Client: How does a nanobody grip a surface where greasy leucine and methionine side chains lie among charged glutamates, lysines and arginines? My target is a winged helix-turn-helix domain-containing protein from Cyanophyceae.

The target sequence is MAGVYKIEISESEAKLKELLRKEKTGSGKERIQVLYLLKTKKAKTVTEAAEMLGRNRVTVQDWLGKYRQGGLEKLLSKKVSTGRPRKVPQWAEKALEKR

The starting nanobody is QVQLVESGGGVVQPGRSLRLSCAASGFTFDLFMMGWYRQAPGKQRELVASIGPLVGLTNYADSVKGRFTISRDNSKNTMYLQMNSLKPEDTAVYYCAKVSNYYTGQAAYWGQGTQVTVSS

Predicted structure:
Amino acid sequence: MAGVYKIEISESEAKLKELLRKEKTGSGKERIQVLYLLKTKKAKTVTEAAEMLGRNRVTVQDWLGKYRQGGLEKLLSKKVSTGRPRKVPQWAEKALEKR
Amino acid sequence: QVQLVESGGGVVQPGRSLRLSCAASGFTFDLFMMGWYRQAPGKQRELVASIGPLVGLTNYADSVKGRFTISRDNSKNTMYLQMNSLKPEDTAVYYCAKVSNYYTGQAAYWGQGTQVTVSS
Repeated sequence: MAGVYKIEISESEAKLKELLRKEKTGSGKERIQVLYLLKTKKAKTVTEAAEMLGRNRVTVQDWLGKYRQGGLEKLLSKKVSTGRPRKVPQWAEKALEKR
Repeated sequence: QVQLVESGGGVVQPGRSLRLSCAASGFTFDLFMMGWYRQAPGKQRELVASIGPLVGLTNYADSVKGRFTISRDNSKNTMYLQMNSLKPEDTAVYYCAKVSNYYTGQAAYWGQGTQVTVSS
């Protein structure tokens, strides 16, 4: 399934590096990192970019869908908690047992 | 071919420190999320620390937060785990790994492991 990796990324490599430096949230950095990996061809597919970040491919596809719809503004929108974390990673869940 | 070689394990007293190293080869190290896992006798292997590609975002299991620090040197294809204030509960075989799923802690490749023993 190859269609999503053909997204045109209008920002330059230099601009994406600048955005990475300025972005303060981990989630925002990851989303910009996907664009950087694809723009520079370090990742040739969405699947490769997801693997590099240790993320599910569907999650990265959703991010690229937002980028296609409304660029960086849509991708990095803060109107809603950006993907209310689907959940705390399984390996970190032990800390939540004591309430 | 992917190779991950851990070093730096040993026997230490509680409260002491160790630094683990992982030498990586066979892939473009700086582009991938890496992690340290551990397996205590009779227990399942667990992810204790991860470090992302590029900017190197880190995450830790609660049991090691504040005591362990993961880092990477992409110019040397090496990942590190600084382990301070060691406790007997930290006794385990520690594995370097190329992480495939951050949420589940699943790894694509593992090293052979290095033993850490914390005992008086």

Consultant: It has to cover the hydrophobic parts without stranding charges away from water. The structures and binding outcomes here all come from computation, so experiments could tell a different story. Numbering runs sequentially along each chain, with no antibody scheme, and the incumbent is the best design so far.

Client: Binder Ala108, in CDR3, has no steady contact with the target. Is it correct to say that A108T outperforms the starting design?

Consultant: Yes, it is predicted to do far better, and it becomes the incumbent. Thr108 makes no lasting contact either, but binder Tyr102 takes over from Tyr103 in packing against and hydrogen bonding to target Arg55. The benefit may be indirect, through the conformation of the loop.

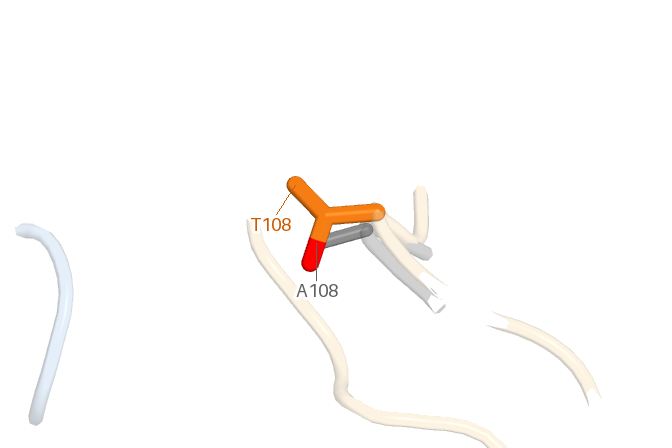
A108T, with the old side chain gray and the new one orange; target residues, blue in the close-ups, are too distant to appear here. Dashes in these pictures mark polar contacts in a single prediction; a bond that most other predictions lack is treated as absent in the text.

Client: Binder Leu57, in CDR2, rests against target Gly26 and Lys29. True or false: relative to the incumbent, L57K would favor binding.

Consultant: False; it is expected to disfavor binding heavily. The mutant has no reliable modelled placement. Plausibly, this stretch of helix prefers a compact hydrophobic partner to another positive charge beside its lysine.

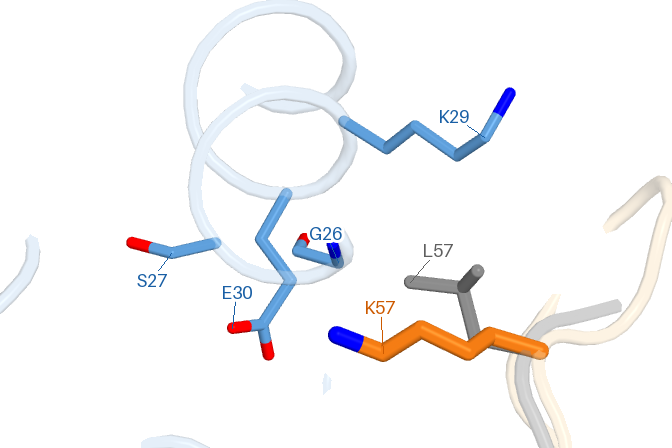
L57K laid onto the earlier design's pose, with target Gly26, Ser27, Lys29 and Glu30.

Client: Binder Val99, in CDR3, only grazes target Glu51 and Gly54. Does V99Y do anything to binding at all?

Consultant: Yes, it greatly weakens predicted binding, and no convincing complex emerges. With so little direct contact to lose, I suspect the larger ring disturbs the shape of CDR3.

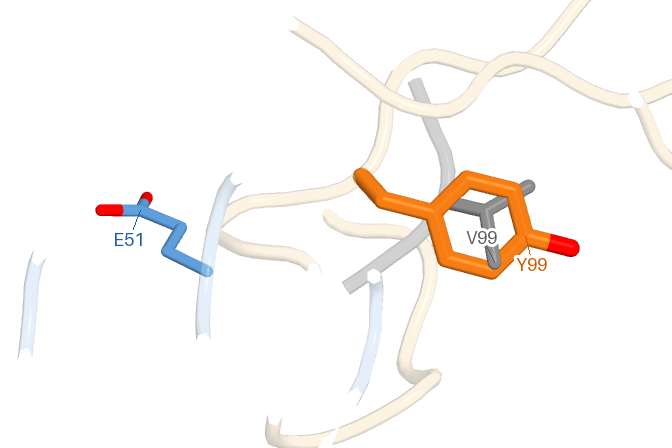
V99Y laid onto the earlier design's pose, with target Glu51.

Client: Evaluate L57S, which replaces the binder leucine lying against target Gly26 and Lys29.

Consultant: It probably underperforms the incumbent by a wide margin. Its position on the target is uncertain. Serine is small and uncharged, which suggests that losing leucine's hydrophobic surface is costly even without charge repulsion.

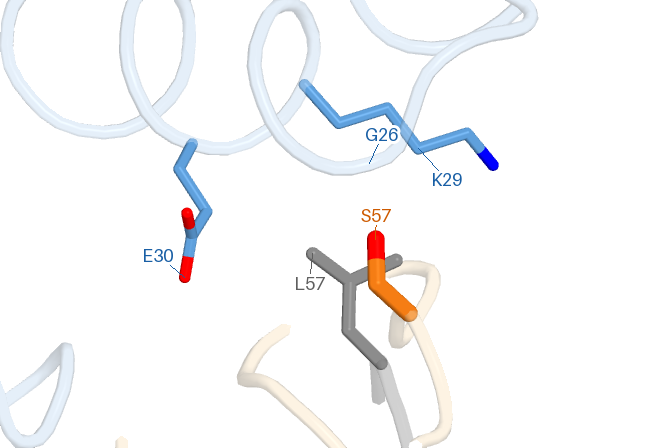
L57S, with target Gly26, Lys29 and Glu30.

Client: Binder Val99 brushes target Glu51 and Gly54. Is it correct that V99R beats the incumbent?

Consultant: No, it is predicted to fall far behind. Arginine can pair with glutamate in principle, but no dependable pose supports that here. Both tyrosine and arginine may simply be too large for this position.

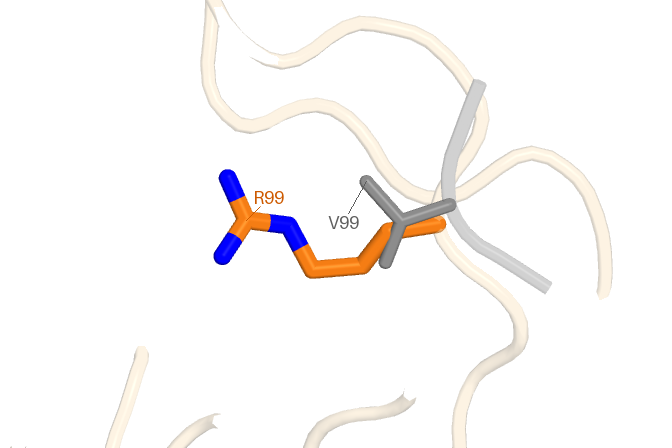
V99R, with no target residue near enough to be drawn.

Client: Binder Val55, in CDR2, nestles against target Leu20 and Gln33. True or false: V55A would favor binding.

Consultant: False; computed binding is much poorer, and the mutant finds no well-defined seat. Alanine lacks valine's branches, so it probably leaves a gap against the target helices.

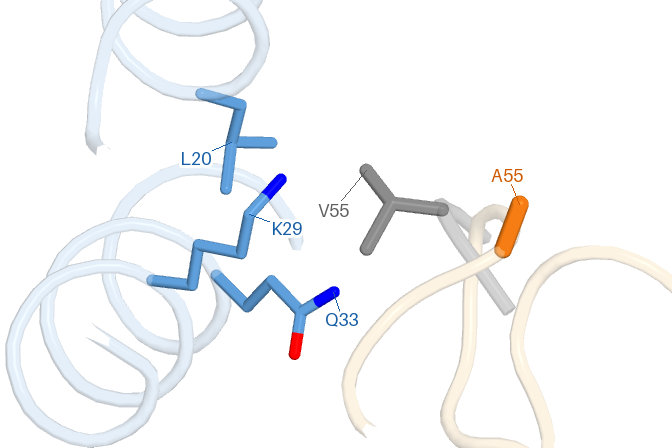
V55A, with target Leu20, Lys29 and Gln33.

Client: Binder Phe32, in CDR1, lies against target Glu51 and Met52. Does F32W affect binding?

Consultant: Yes, it strengthens predicted binding, and the change joins A108T in the incumbent. Trp32 keeps those contacts and extends to target Glu48, so the broader ring likely covers more of the helix. Binder Tyr103 also regains its hydrogen bond and packing with target Arg55, while binder Tyr102 stops packing there.

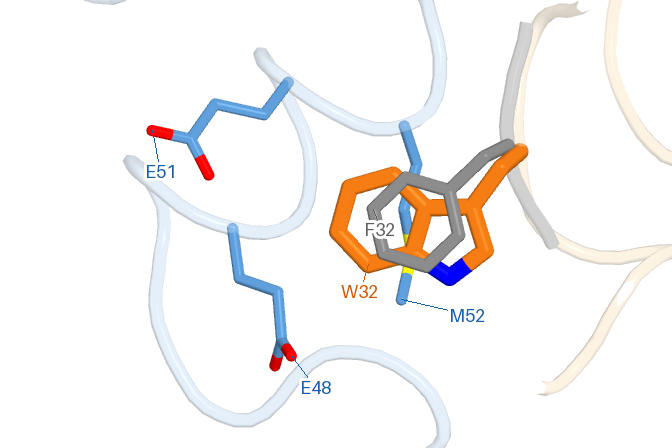
F32W, with target Glu48, Glu51 and Met52.

Client: Binder Gly105, in CDR3, just reaches target Trp91. Evaluate G105I against the incumbent.

Consultant: It probably underperforms badly. The nanobody shifts, with Ile105 grazing target Leu96 and binder Asp62 nearing the like-charged target Glu93. Binder Met33 gains contact with target Gly54, but binder Trp32 and Leu47 leave target Glu48 and Trp91, respectively, and the backbone hydrogen bond between binder Val55 and target Gln33 disappears. The loop may need glycine's small size or flexibility.

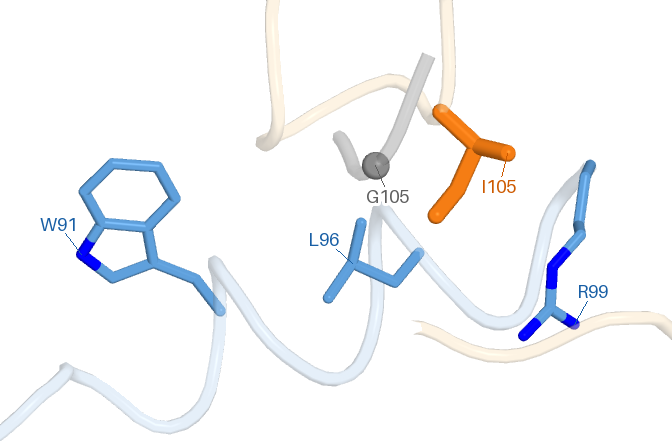
G105I, with target Trp91, Leu96 and Arg99.

Client: Binder Ser100, in CDR3, skims target Glu51, Gly54 and Arg55. Is it correct to say that S100I outperforms the incumbent?

Consultant: No, the prediction is far worse. Ile100 packs against target Glu51, but binder Trp32 loses target Glu48. A bulky side chain here may interfere with how CDR1 meets the same helix.

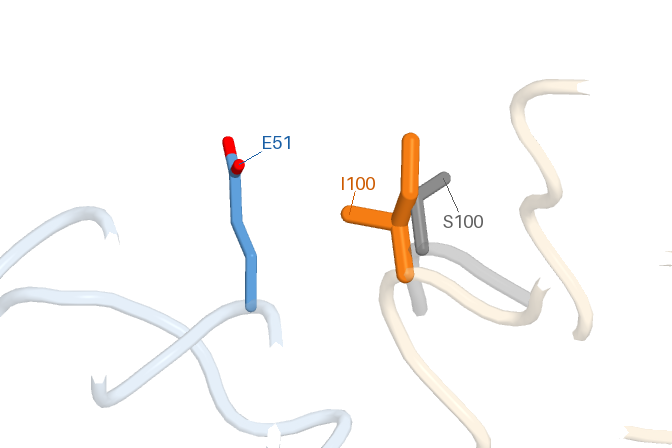
S100I, with target Glu51.

Client: True or false: S100D, at that same lightly touching serine, would favor binding.

Consultant: False; it is expected to disfavor binding strongly, with no trustworthy arrangement of the complex. Aspartate may be repelled by target Glu51. Taken with the isoleucine result, this suggests that a small, neutral residue fits best.

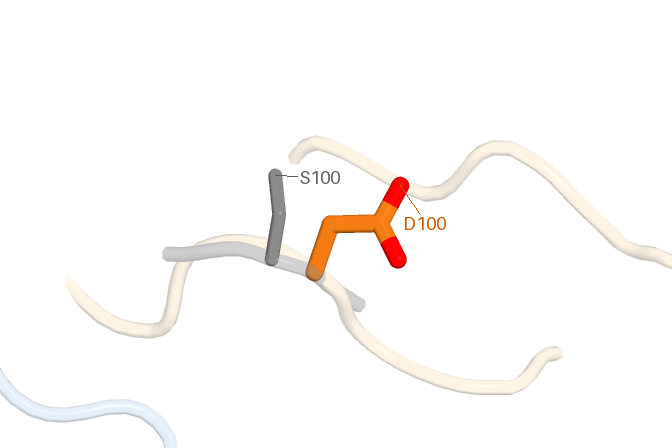
S100D, with no target residue close enough to show.

Client: Binder Asn101, in CDR3, makes only glancing contact with target Gly54. Does N101G do anything at all?

Consultant: Yes, it sharply weakens modelled binding. The pose moves, leaving Gly101 in faint contact with target Glu51, Gly54 and Trp91. Binder Trp32 parts from target Glu48, binder Ala61 from target Trp91, and binder Val55 loses its hydrogen bond to target Gln33. Glycine may loosen a loop that asparagine helps hold in shape.

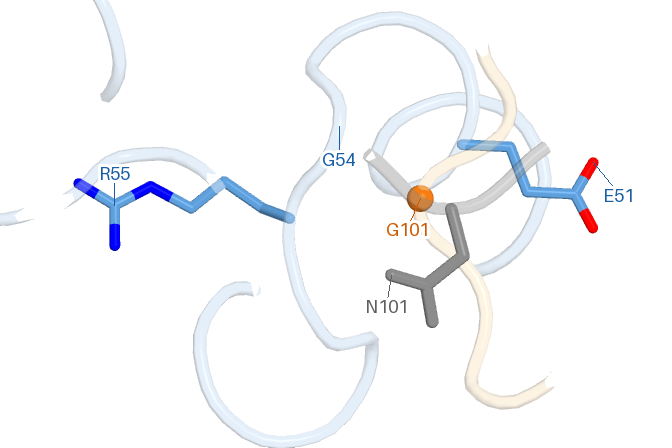
N101G, with target Glu51, Gly54 and Arg55.

Client: Binder Tyr103, in CDR3, hydrogen bonds to target Arg55, lies against target Arg55, Val88 and Pro89, and pairs backbones with target Gln90. How does Y103W compare with the incumbent?

Consultant: It probably does much worse. Trp103 keeps the packing but not the hydrogen bonds, and binder Ala61 loses target Trp91. The larger ring, lacking tyrosine's hydroxyl, seems to occupy the space without satisfying the polar partners.

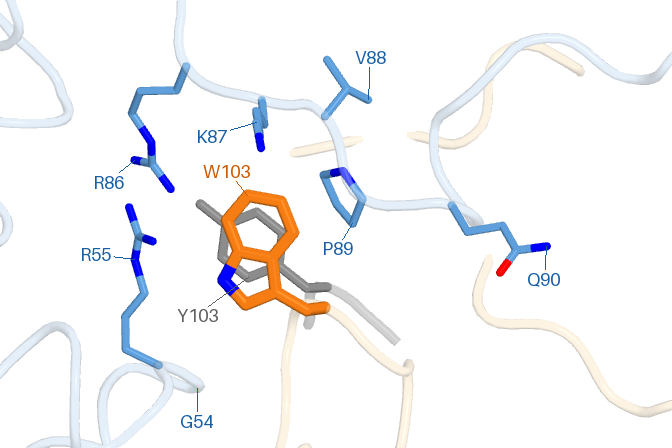
Y103W, with target residues including Arg55, Val88, Pro89 and Gln90.

Client: Binder Thr104, in CDR3, scarcely meets target Gln90. Is it correct that T104Q outperforms the incumbent?

Consultant: No, it is computed to be far weaker. Gln104 has no persistent contact, and the nanobody shifts. The backbone hydrogen bond to target Gln33 passes from binder Val55 to Pro53, and binder Asn59 leaves target Trp91. Threonine's short, branched side chain may help set the loop's course.

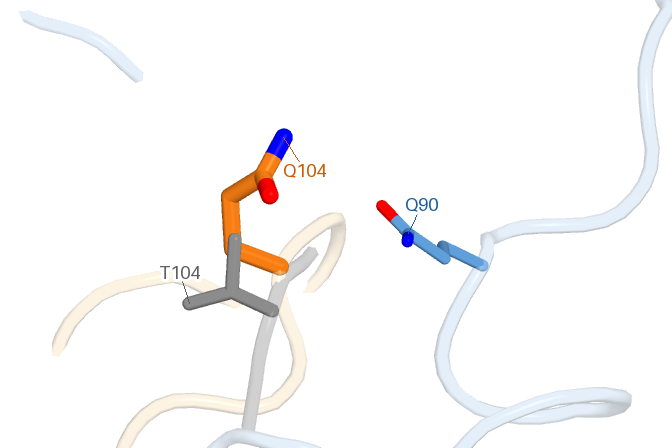
T104Q, with target Gln90.

Client: True or false: Y103G, removing the binder ring that meets target Arg55, Val88 and Pro89, would favor binding.

Consultant: False; predicted binding falls, though less than with tryptophan. Gly103 pairs backbones with target Trp91, binder Tyr102 packs against target Arg55, and binder Met33 reaches target Gly54, although binder Val55 loses its hydrogen bond to target Gln33. The new contacts may partly compensate for the missing ring.

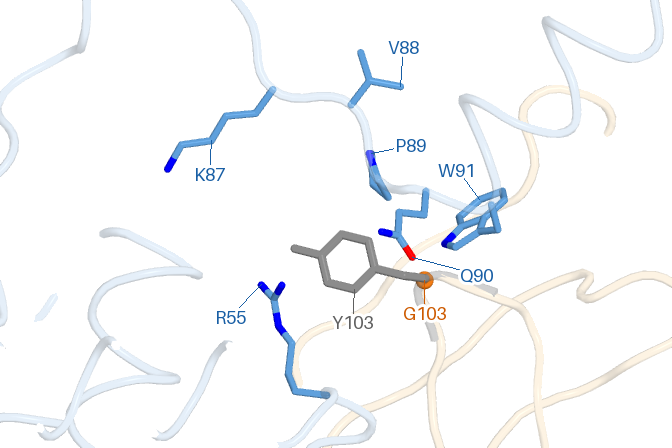
Y103G, with target residues including Arg55, Pro89, Gln90 and Trp91.

Client: Binder Tyr102, in CDR3, sits against target Gly54 and Pro89, with backbone hydrogen bonds to target Gly54 and Trp91. Does Y102R do anything to binding?

Consultant: Yes, it strengthens predicted binding and is carried forward with A108T and F32W. Arg102 keeps the backbone bond to target Gly54, which binder Met33 now contacts too. Yet Arg102 sits near the positive target Arg55, and binder Leu47, Asn59 and Ala61 all let go of target Trp91. The contacts do not readily explain the gain.

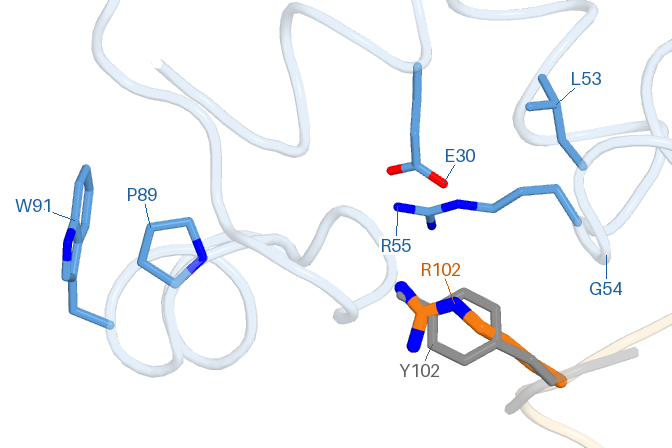
Y102R, with target Glu30, Leu53, Gly54, Arg55, Pro89 and Trp91.

Client: Binder Leu57 still lies against target Gly26 and Lys29. Evaluate L57R on this incumbent.

Consultant: It probably underperforms severely. Arg57 touches target Gly26 and forms a salt bridge with target Glu30, but approaches target Arg55. Binder Arg102 also pairs with that glutamate and hydrogen bonds to the backbone of target Leu53. Meanwhile, binder Leu54 leaves target Leu37, and binder Val55 loses its hold on target Gln33, which bonds to binder Pro53 instead. The salt bridges apparently cannot repay the disrupted CDR2 packing.

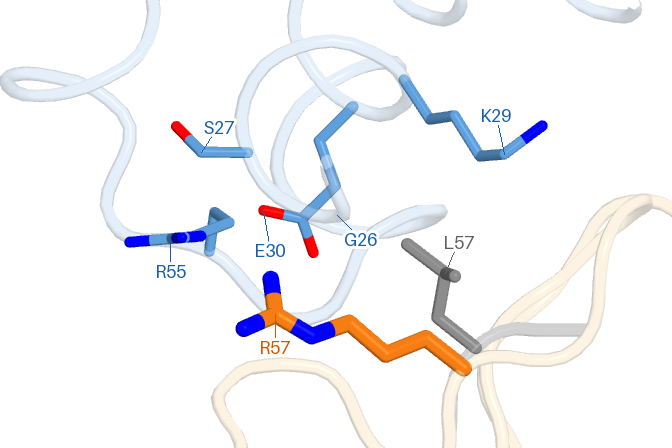
L57R, with target Gly26, Ser27, Lys29, Glu30 and Arg55.

Client: Binder Tyr103 now packs against and hydrogen bonds to target Arg55. Is it correct to say that Y103D outperforms the incumbent?

Consultant: No, predicted performance is on par, so the incumbent stays. Asp103 forms a salt bridge with target Arg55, which may offset the loss of the ring. Unlike tryptophan and glycine, it preserves a polar link to that arginine, though those mutants also differ in having Tyr102.

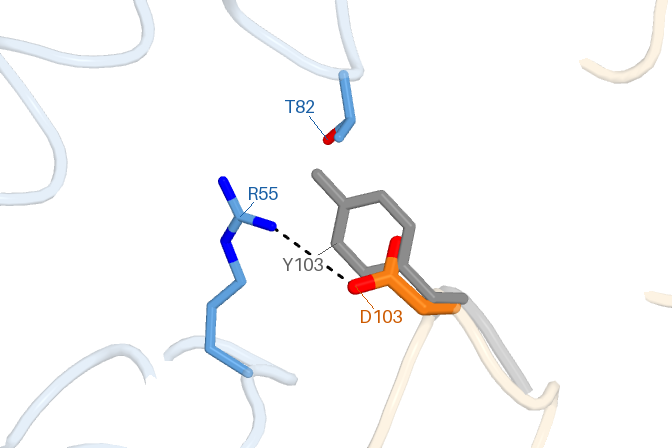
Y103D, with the old binder laid onto the new pose beside target Arg55 and Thr82.

Client: Which design ranks highest overall?

Consultant: A108T/F32W/Y102R, which is predicted to bind far better than the start and has a confidently modelled interface.

Its sequence is QVQLVESGGGVVQPGRSLRLSCAASGFTFDLWMMGWYRQAPGKQRELVASIGPLVGLTNYADSVKGRFTISRDNSKNTMYLQMNSLKPEDTAVYYCAKVSNRYTGQATYWGQGTQVTVSS

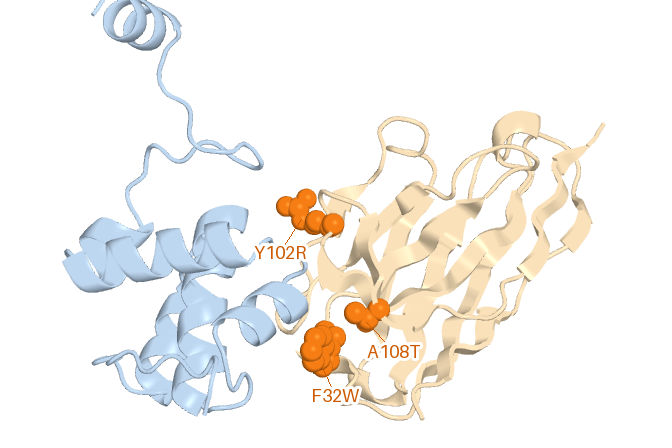
The whole final complex, with the target pale blue, the binder pale orange and the side chains that differ from the start as orange spheres.

Client: What does this target want from a binder?

Consultant: The predictions favor hydrophobic coverage of its helices. In CDR1, Leu31, a broad aromatic at 32 and Met33 gather around target Met52, with Met33 bonding to its backbone. In CDR2, Pro53 covers target Met52 and Leu53, and Leu54 meets target Gln33, Tyr36 and Leu37. Binder Val55 and Leu57 do best as branched hydrophobic residues, so avoid shrinking either or putting a positive charge at 57.

In CDR3, the predictions favor arginine over tyrosine at 102, with its backbone bonded to target Gly54, and a polar partner for target Arg55 at 103, either tyrosine or aspartate. Residues with little direct contact matter too, probably through loop shape: keep Val99, Ser100, Asn101, Thr104 and Gly105, and prefer threonine at 108. Avoid added bulk at 99, 100, 104 and 105, glycine at 101, and salt bridges that come at the cost of hydrophobic packing.